# Fitting a nanobody to an I78 family peptidase inhibitor

How does a binder grip a surface where oily side chains sit among acidic groups and exposed backbone? Covering the oily parts releases water, but any polar atom buried along the way needs a new partner. This site, made of a short helix, strands and loops, belongs to a peptidase inhibitor I78 family protein from Celeribacter. All structures and binding effects described here are computed, not measured.

Target sequence: MLSLSACKENAPNVTENTPPAEETCAAALITPLIGEPQSALDALMVPEPLRIILPGMTVTMDHRPERTNIEVDDTGRISRVWCG

Starting nanobody: QVQLQESGGGLVAAGGSLRLSCAASGNTFNIYLMGWYRQAPGKERELVASIRTDGGTNYADSVKGRFTISRDNAKNTVYLAMASLKPEDTAVYYCAAVSAEPLPIPGTGLDIKYYWGQGTQVTVSS

Folding the sequences together gives this model.
Amino acid sequence: MLSLSACKENAPNVTENTPPAEETCAAALITPLIGEPQSALDALMVPEPLRIILPGMTVTMDHRPERTNIEVDDTGRISRVWCG
Amino acid sequence: QVQLQESGGGLVAAGGSLRLSCAASGNTFNIYLMGWYRQAPGKERELVASIRTDGGTNYADSVKGRFTISRDNAKNTVYLAMASLKPEDTAVYYCAAVSAEPLPIPGTGLDIKYYWGQGTQVTVSS
Repeated sequence: MLSLSACKENAPNVTENTPPAEETCAAALITPLIGEPQSALDALMVPEPLRIILPGMTVTMDHRPERTNIEVDDTGRISRVWCG
Repeated sequence: QVQLQESGGGLVAAGGSLRLSCAASGNTFNIYLMGWYRQAPGKERELVASIRTDGGTNYADSVKGRFTISRDNAKNTVYLAMASLKPEDTAVYYCAAVSAEPLPIPGTGLDIKYYWGQGTQVTVSS
């Protein structure tokens, strides 16, 4: 009968073999617009799901790697973009 | 939840004019942008013109000076007046509306939703 130890080789290798998700949303479309007015987004078809975060709003702990998040500062300009 | 009804497409000779209409109905309270996009065969859908509820407009470079977007007195209807039409303007024209909807936890951002009409064909013969 084979040892149960031989059946455990997958757990650490699965973590190391899973590439990190660098770009799981449309953030790269928005990065060149950082500093531009929020209205610069009107010409784009930014894929859903898409969230806009206005001044004074807080970011929830719900993480959705496919969601594009666009933060707008108190001057009305795009200040930050990320996937989550 | 938002329905868009387009009208006004058709066949027109080059140099001619056409006016598209789009009426939004349903839960229109959160709509902040309406506009027109077009898609020709084998090409990606592109913005033609958009208008914000505050009156701000945006036009593709290819239509500036020839097309005019307007909004009718808060009835959630937008128009695209197209003049000096060229064969290159031949496409399916889609009305679009964009809403900014509150997330379930208040104060944590606005969920952006796109709504599309069924499309209306515009054909410009040479």

Numbering runs sequentially along each chain, following no antibody scheme. Each round applies substitutions to the running best, initially the starting design.

## The binding loops: CDR1, CDR2 and CDR3

Problem: Round 1 makes L33P/D111Y. The binder's L33 rests against target D42, while its D111 grazes target L50. What do two ring-shaped side chains do here?

Solution: Predicted binding is about the same, so the starting design stays. The nanobody docks differently, with P33 against target E48 and Y111 brushing target T18, P19 and P20, so this says little about the original contacts.

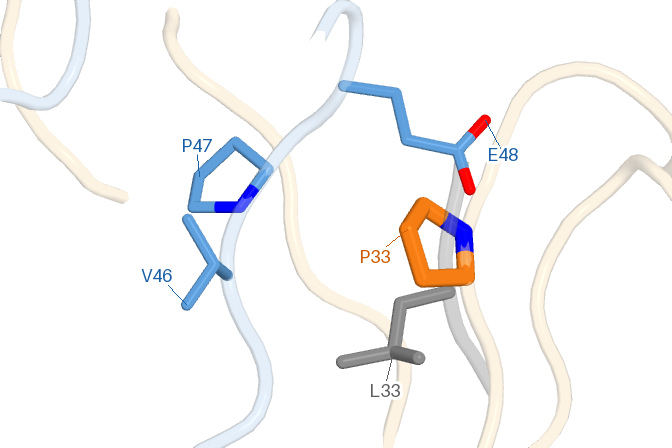
L33P near target V46, P47 and E48, with the old binder overlaid on the new pose; old side chains are gray, new ones orange and target residues blue. Dashes in these pictures mark polar contacts in a single prediction; the text counts only contacts that most of the models share.

Problem: In round 2, Y32F/K113R, the binder's Y32 has no lasting target contact and its K113 only brushes target E48. Do such conservative substitutions matter?

Solution: The variant is less likely to bind, by the model. It finds no reliable pose, and the sparse original contacts do not explain why.

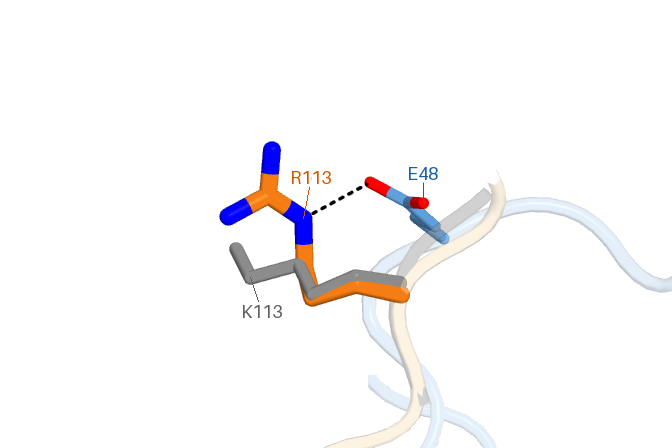
K113R beside target E48.

Problem: Round 3 tries G107F/D111T in CDR3. G107 shares a backbone hydrogen bond with target T58, and D111 grazes target L50. How does the loop respond?

Solution: This is a poorer predicted binder, with no trustworthy placement on the target. Glycine permits backbone bends that phenylalanine resists, which may matter, though D111T could also contribute.

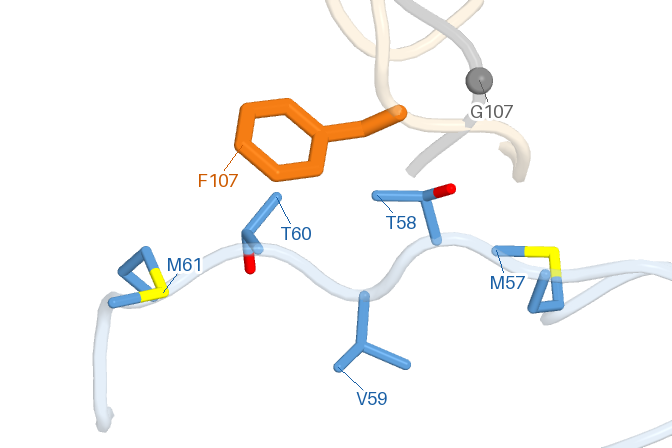
G107F beside target residues M57 to M61.

Problem: Round 4 brings S50T/R52P to CDR2. The binder's S50 lightly touches target D42, and its R52 forms a salt bridge with D42 while leaning on target S39. What follows?

Solution: The pair is predicted to weaken binding, and the pose becomes uncertain. Proline cannot make the salt bridge and restricts the backbone, making it the likelier cause. The starting design remains the running best.

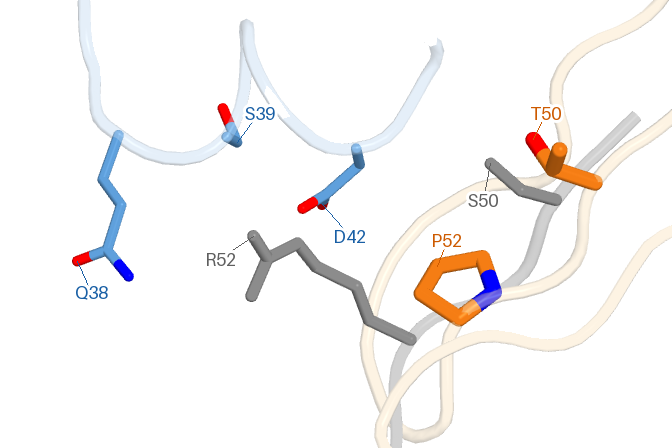
S50T/R52P near target Q38, S39 and D42.

## CDR3 and the target's loops

Problem: Round 5 makes V98K/T108V. The binder's V98 has no steady partner, and its T108 lies against target T60. What happens when one position gains a charge and another loses a hydroxyl?

Solution: The design is far more likely to bind, by the model, and becomes the running best. K98 hydrogen-bonds to the backbone of target L41, D42 and L44 and lies against target M45. Lysine plausibly suits this spot because the end of a helix exposes carbonyl oxygens that welcome a positive charge.

V108 covers target T58 and T60. The binder's G109 gains a backbone bond with T58 and its Y114 meets target V46, while its L103 slips off target R51. The two substitutions share the credit.

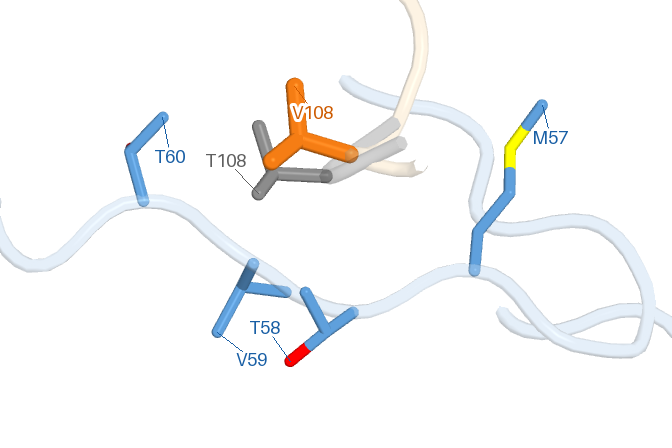
T108V against target M57, T58, V59 and T60.

Problem: Round 6 tests L33V/G107Y, shortening the binder's side chain on target D42 and enlarging the glycine bonded to target T58. How does that trade fare?

Solution: Predicted binding weakens greatly. V33 hardly reaches D42, and although Y107 lies against target T60, both backbone bonds to T58, from binder positions 107 and 109, disappear. The ring may displace the loop, and the thinner helix contact may add to the cost.

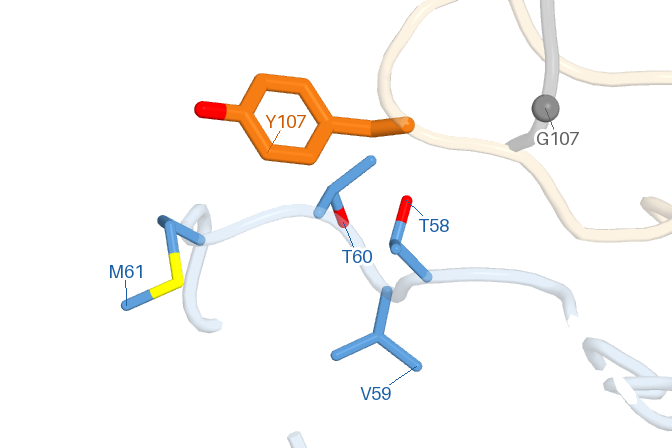
G107Y near target T58 to M61, with the old binder overlaid on the new pose.

Problem: Round 7 uses G107N/V108S. The binder's G107 bonds to target T58, and its V108 covers T58 and T60. What do small polar residues make of this turn?

Solution: The score is essentially level, and the running best stays. Both new residues merely graze T58, and the binder's G109 loses its bond there too. The contacts do not explain the tie, which cautions against treating those bonds as indispensable.

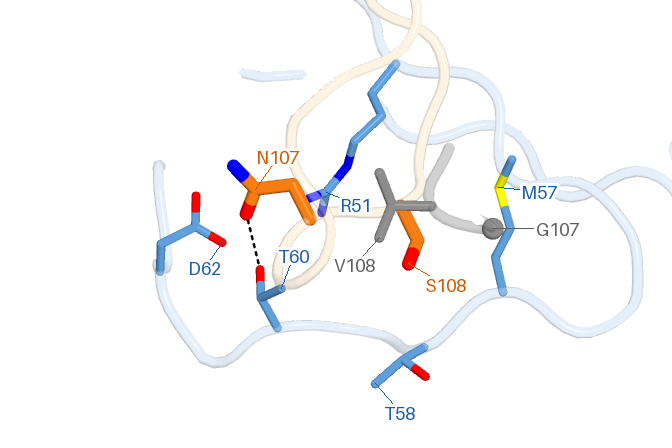
G107N/V108S near target R51, M57, T58, T60 and D62, with the old binder overlaid on the new pose.

Problem: Round 8 makes G107W/L110V. Besides the G107 bond to target T58, this involves the binder's L110, which bonds to the backbone of target I52 and nestles against target L54 and M57. What is the effect?

Solution: The result is a much poorer predicted binder. Both positions keep their backbone bonds and the binder's L103 regains target R51, but V110 no longer packs against L54 and M57, and G109 loses its bond to T58. Valine seems too short for this oily patch, though the tryptophan may also strain the turn.

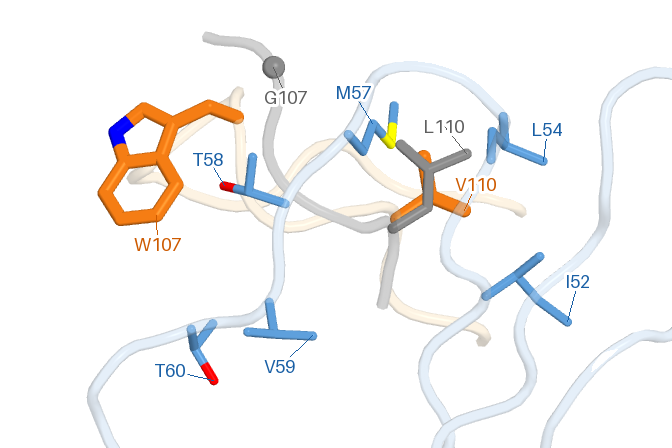
G107W/L110V near target I52, L54 and M57 to T60.

Problem: Round 9, V108I/I112V, adds a carbon at one CDR3 position and removes one at another. V108 covers target T58 and T60, while I112 bonds to the backbone of target L50 and touches target L50 and I52. How does the exchange come out?

Solution: It is inferior by the score. V112 keeps the same partners, perhaps less snugly, while I108 retains only T60 and the binder's G109 loses its bond to T58. Either substitution could be responsible.

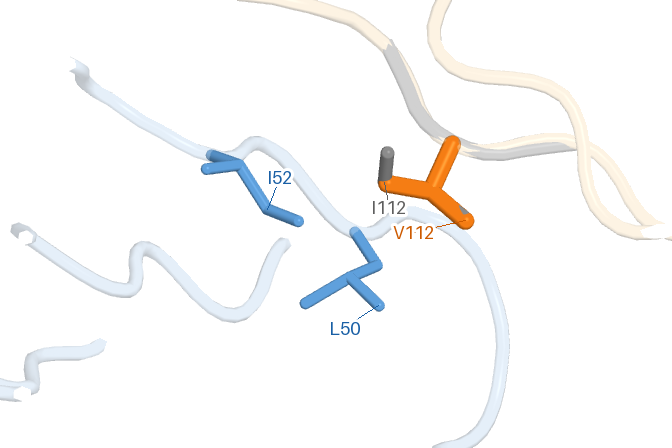
I112V against target L50 and I52.

Problem: Round 10 introduces L103G/I105F. In the running best, L103 only skims target T60 and I105 has no consistent contact. Does reshaping this stretch of CDR3 register?

Solution: The pair is predicted to strengthen binding and is carried forward. G103 makes no lasting contact, but F105 and the binder's P104 now rest on T60. Glycine may free the loop to lay both rings against the threonine.

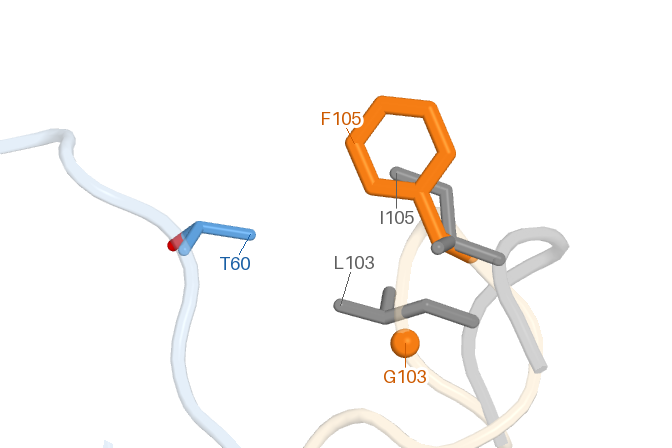
L103G/I105F near target T60.

## The helix face

Problem: Round 11 makes N58L/A96V. The binder's N58, in CDR2, brushes target A43, and its A96 brushes target M45. What do more hydrophobic side chains do at these margins?

Solution: They give a better predicted binder, the new running best. L58 settles onto target D42 and A43, V96 still only grazes M45, and the binder's K98 gives up its bond to target L41. Leucine covering the helix's nonpolar atoms is the more visible explanation, although V96 could help indirectly.

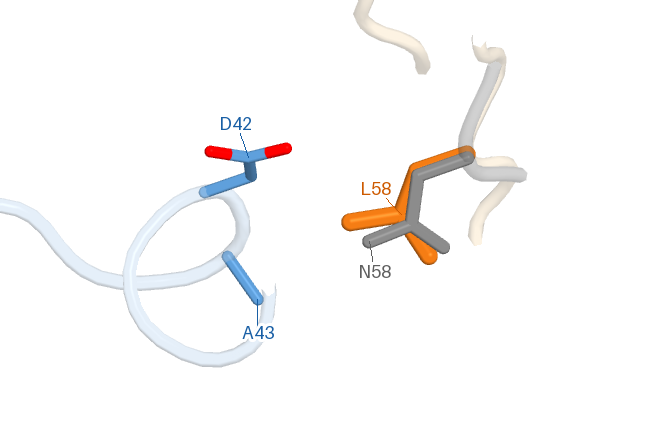
N58L against target D42 and A43.

## The target's strand and its flanks

Problem: Round 12 tries D111E/I112L. The binder's D111 lightly touches target L50 and R51, while its I112 bonds to the L50 backbone and sits against target L50 and I52. Are close chemical relatives interchangeable here?

Solution: The model rates this variant less likely to bind. L112 keeps the same contacts and E111 grazes only L50, so the contacts offer little explanation. Isoleucine may combine the right bulk with a preference for extended backbone.

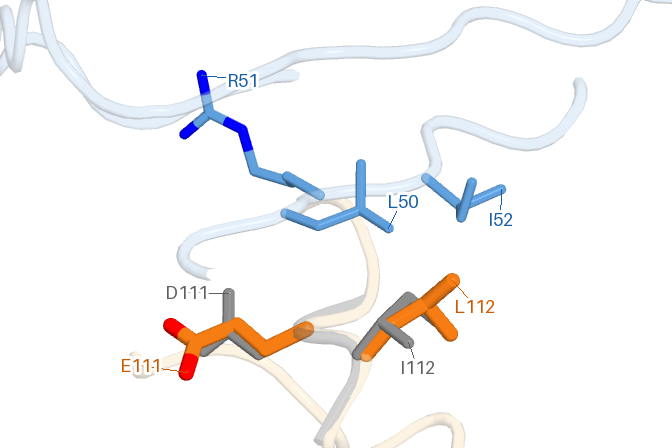
D111E/I112L near target L50, R51 and I52.

Problem: Round 13 makes L58R/Y114M. The binder's L58 covers target D42 and A43. Its Y114 lies across target M45, V46 and E48, hydrogen-bonding to the V46 backbone and, through its own backbone, to E48. What comes of two flexible replacements?

Solution: Predicted binding falls. R58 keeps A43 and bonds to the backbone of target S39 but leaves D42, while M114 retains only M45 and the E48 bond. Elsewhere, the binder's Y37, R45 and K98 gain contacts with target A43, M45 and L41, respectively. These apparently fail to offset the lost packing and V46 bond.

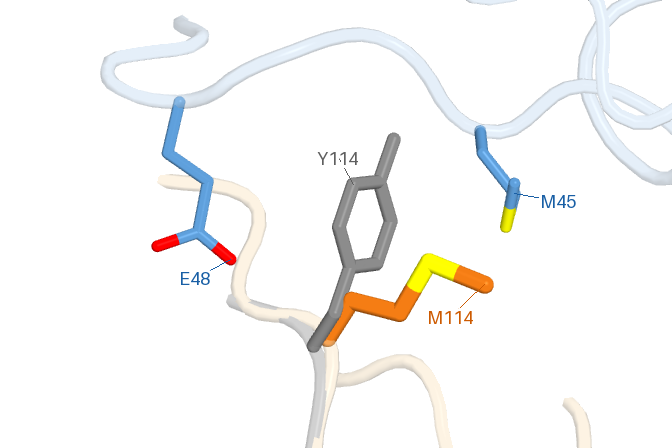
Y114M near target M45 and E48, with the old binder overlaid on the new pose.

Problem: Round 14 pairs G107N/Y114R, altering the glycine bonded to target T58 and the tyrosine spanning target M45, V46 and E48. How does a positive charge fare near that glutamate?

Solution: The variant is inferior by the score. N107 keeps the T58 bond and adds one to the backbone of target G56. R114 preserves both hydrogen bonds and the M45 contact but no longer packs against V46 or E48. Since asparagine at 107 was part of a tie in round 7, the missing ring is the stronger suspect.

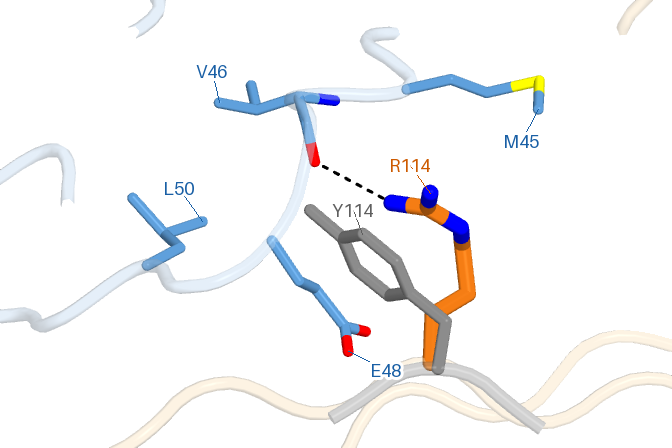
Y114R near target M45, V46, E48 and L50.

Problem: Round 15, I112V/Y114F, trims a carbon from the binder residue on target L50 and I52, and the hydroxyl from the tyrosine bonded to target V46. What do these small groups contribute?

Solution: Removing them is predicted to weaken binding. V112 keeps its partners, and F114 keeps target M45 and E48 but loses V46 entirely. This suggests the hydroxyl is useful, though V112 also appeared in the poorer design of round 9.

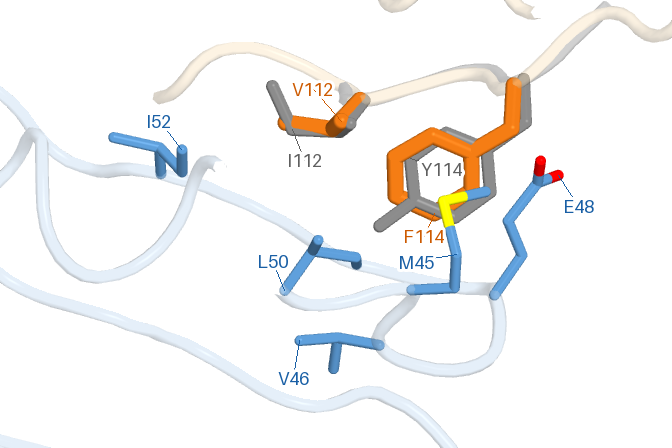
I112V/Y114F near target M45, V46, E48, L50 and I52.

Problem: Round 16 makes G107E/D111S. The binder's G107 bonds to target T58, and its D111 grazes target L50 and R51. What does moving a negative charge along CDR3 do?

Solution: It yields a poorer predicted binder. E107 comes close to target D62, where like charges probably repel, and S111 only brushes L50. Both backbone bonds to T58 vanish, as does the binder's P104 contact with target T60.

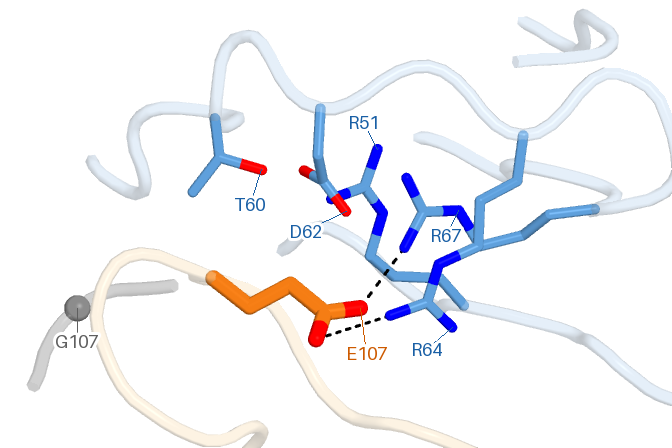
G107E near target R51, T60, D62, R64 and R67, with the old binder overlaid on the new pose.

## The whole interface

The best design overall comes from round 11 and carries N58L/A96V/V98K/L103G/I105F/T108V. It is a far better predicted binder than the start, with a confidently modelled interface.

Final nanobody: QVQLQESGGGLVAAGGSLRLSCAASGNTFNIYLMGWYRQAPGKERELVASIRTDGGTLYADSVKGRFTISRDNAKNTVYLAMASLKPEDTAVYYCVAKSAEPGPFPGVGLDIKYYWGQGTQVTVSS

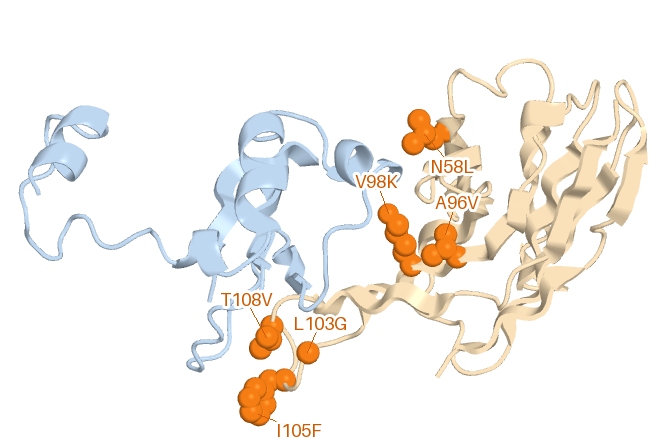
The final complex, with the target pale blue, the binder pale orange and side chains that differ from the start as orange spheres.

Because every round changes two residues, preferences at single positions remain inferences. Along the target's strand, the predictions favor backbone pairing from binder L110 and I112, with leucine reaching target L54 and M57 and isoleucine covering target L50 and I52. Beside them, binder Y114 offers both a ring and a hydroxyl to the target's M45 to E48 loop.

At the helix, they favor binder K98 against the carbonyls of target D42 and L44, binder R52 pairing with the D42 charge, and leucines at binder 33 and 58. The framework's L47 covers target A43, while its Y37 and W116 flank target M45.

Around target T58 to T60, they favor a compact turn, with binder G107 and G109 bonding to T58, V108 now against V59 and P104 on T60. G103/F105 may help by shaping this loop, since F105's own contact does not persist in the final model.

The predictions argue against aromatic or acidic residues at binder 107, proline at 52, shorter side chains at 110 and 112, leucine at 112, and methionine, arginine or phenylalanine in place of Y114.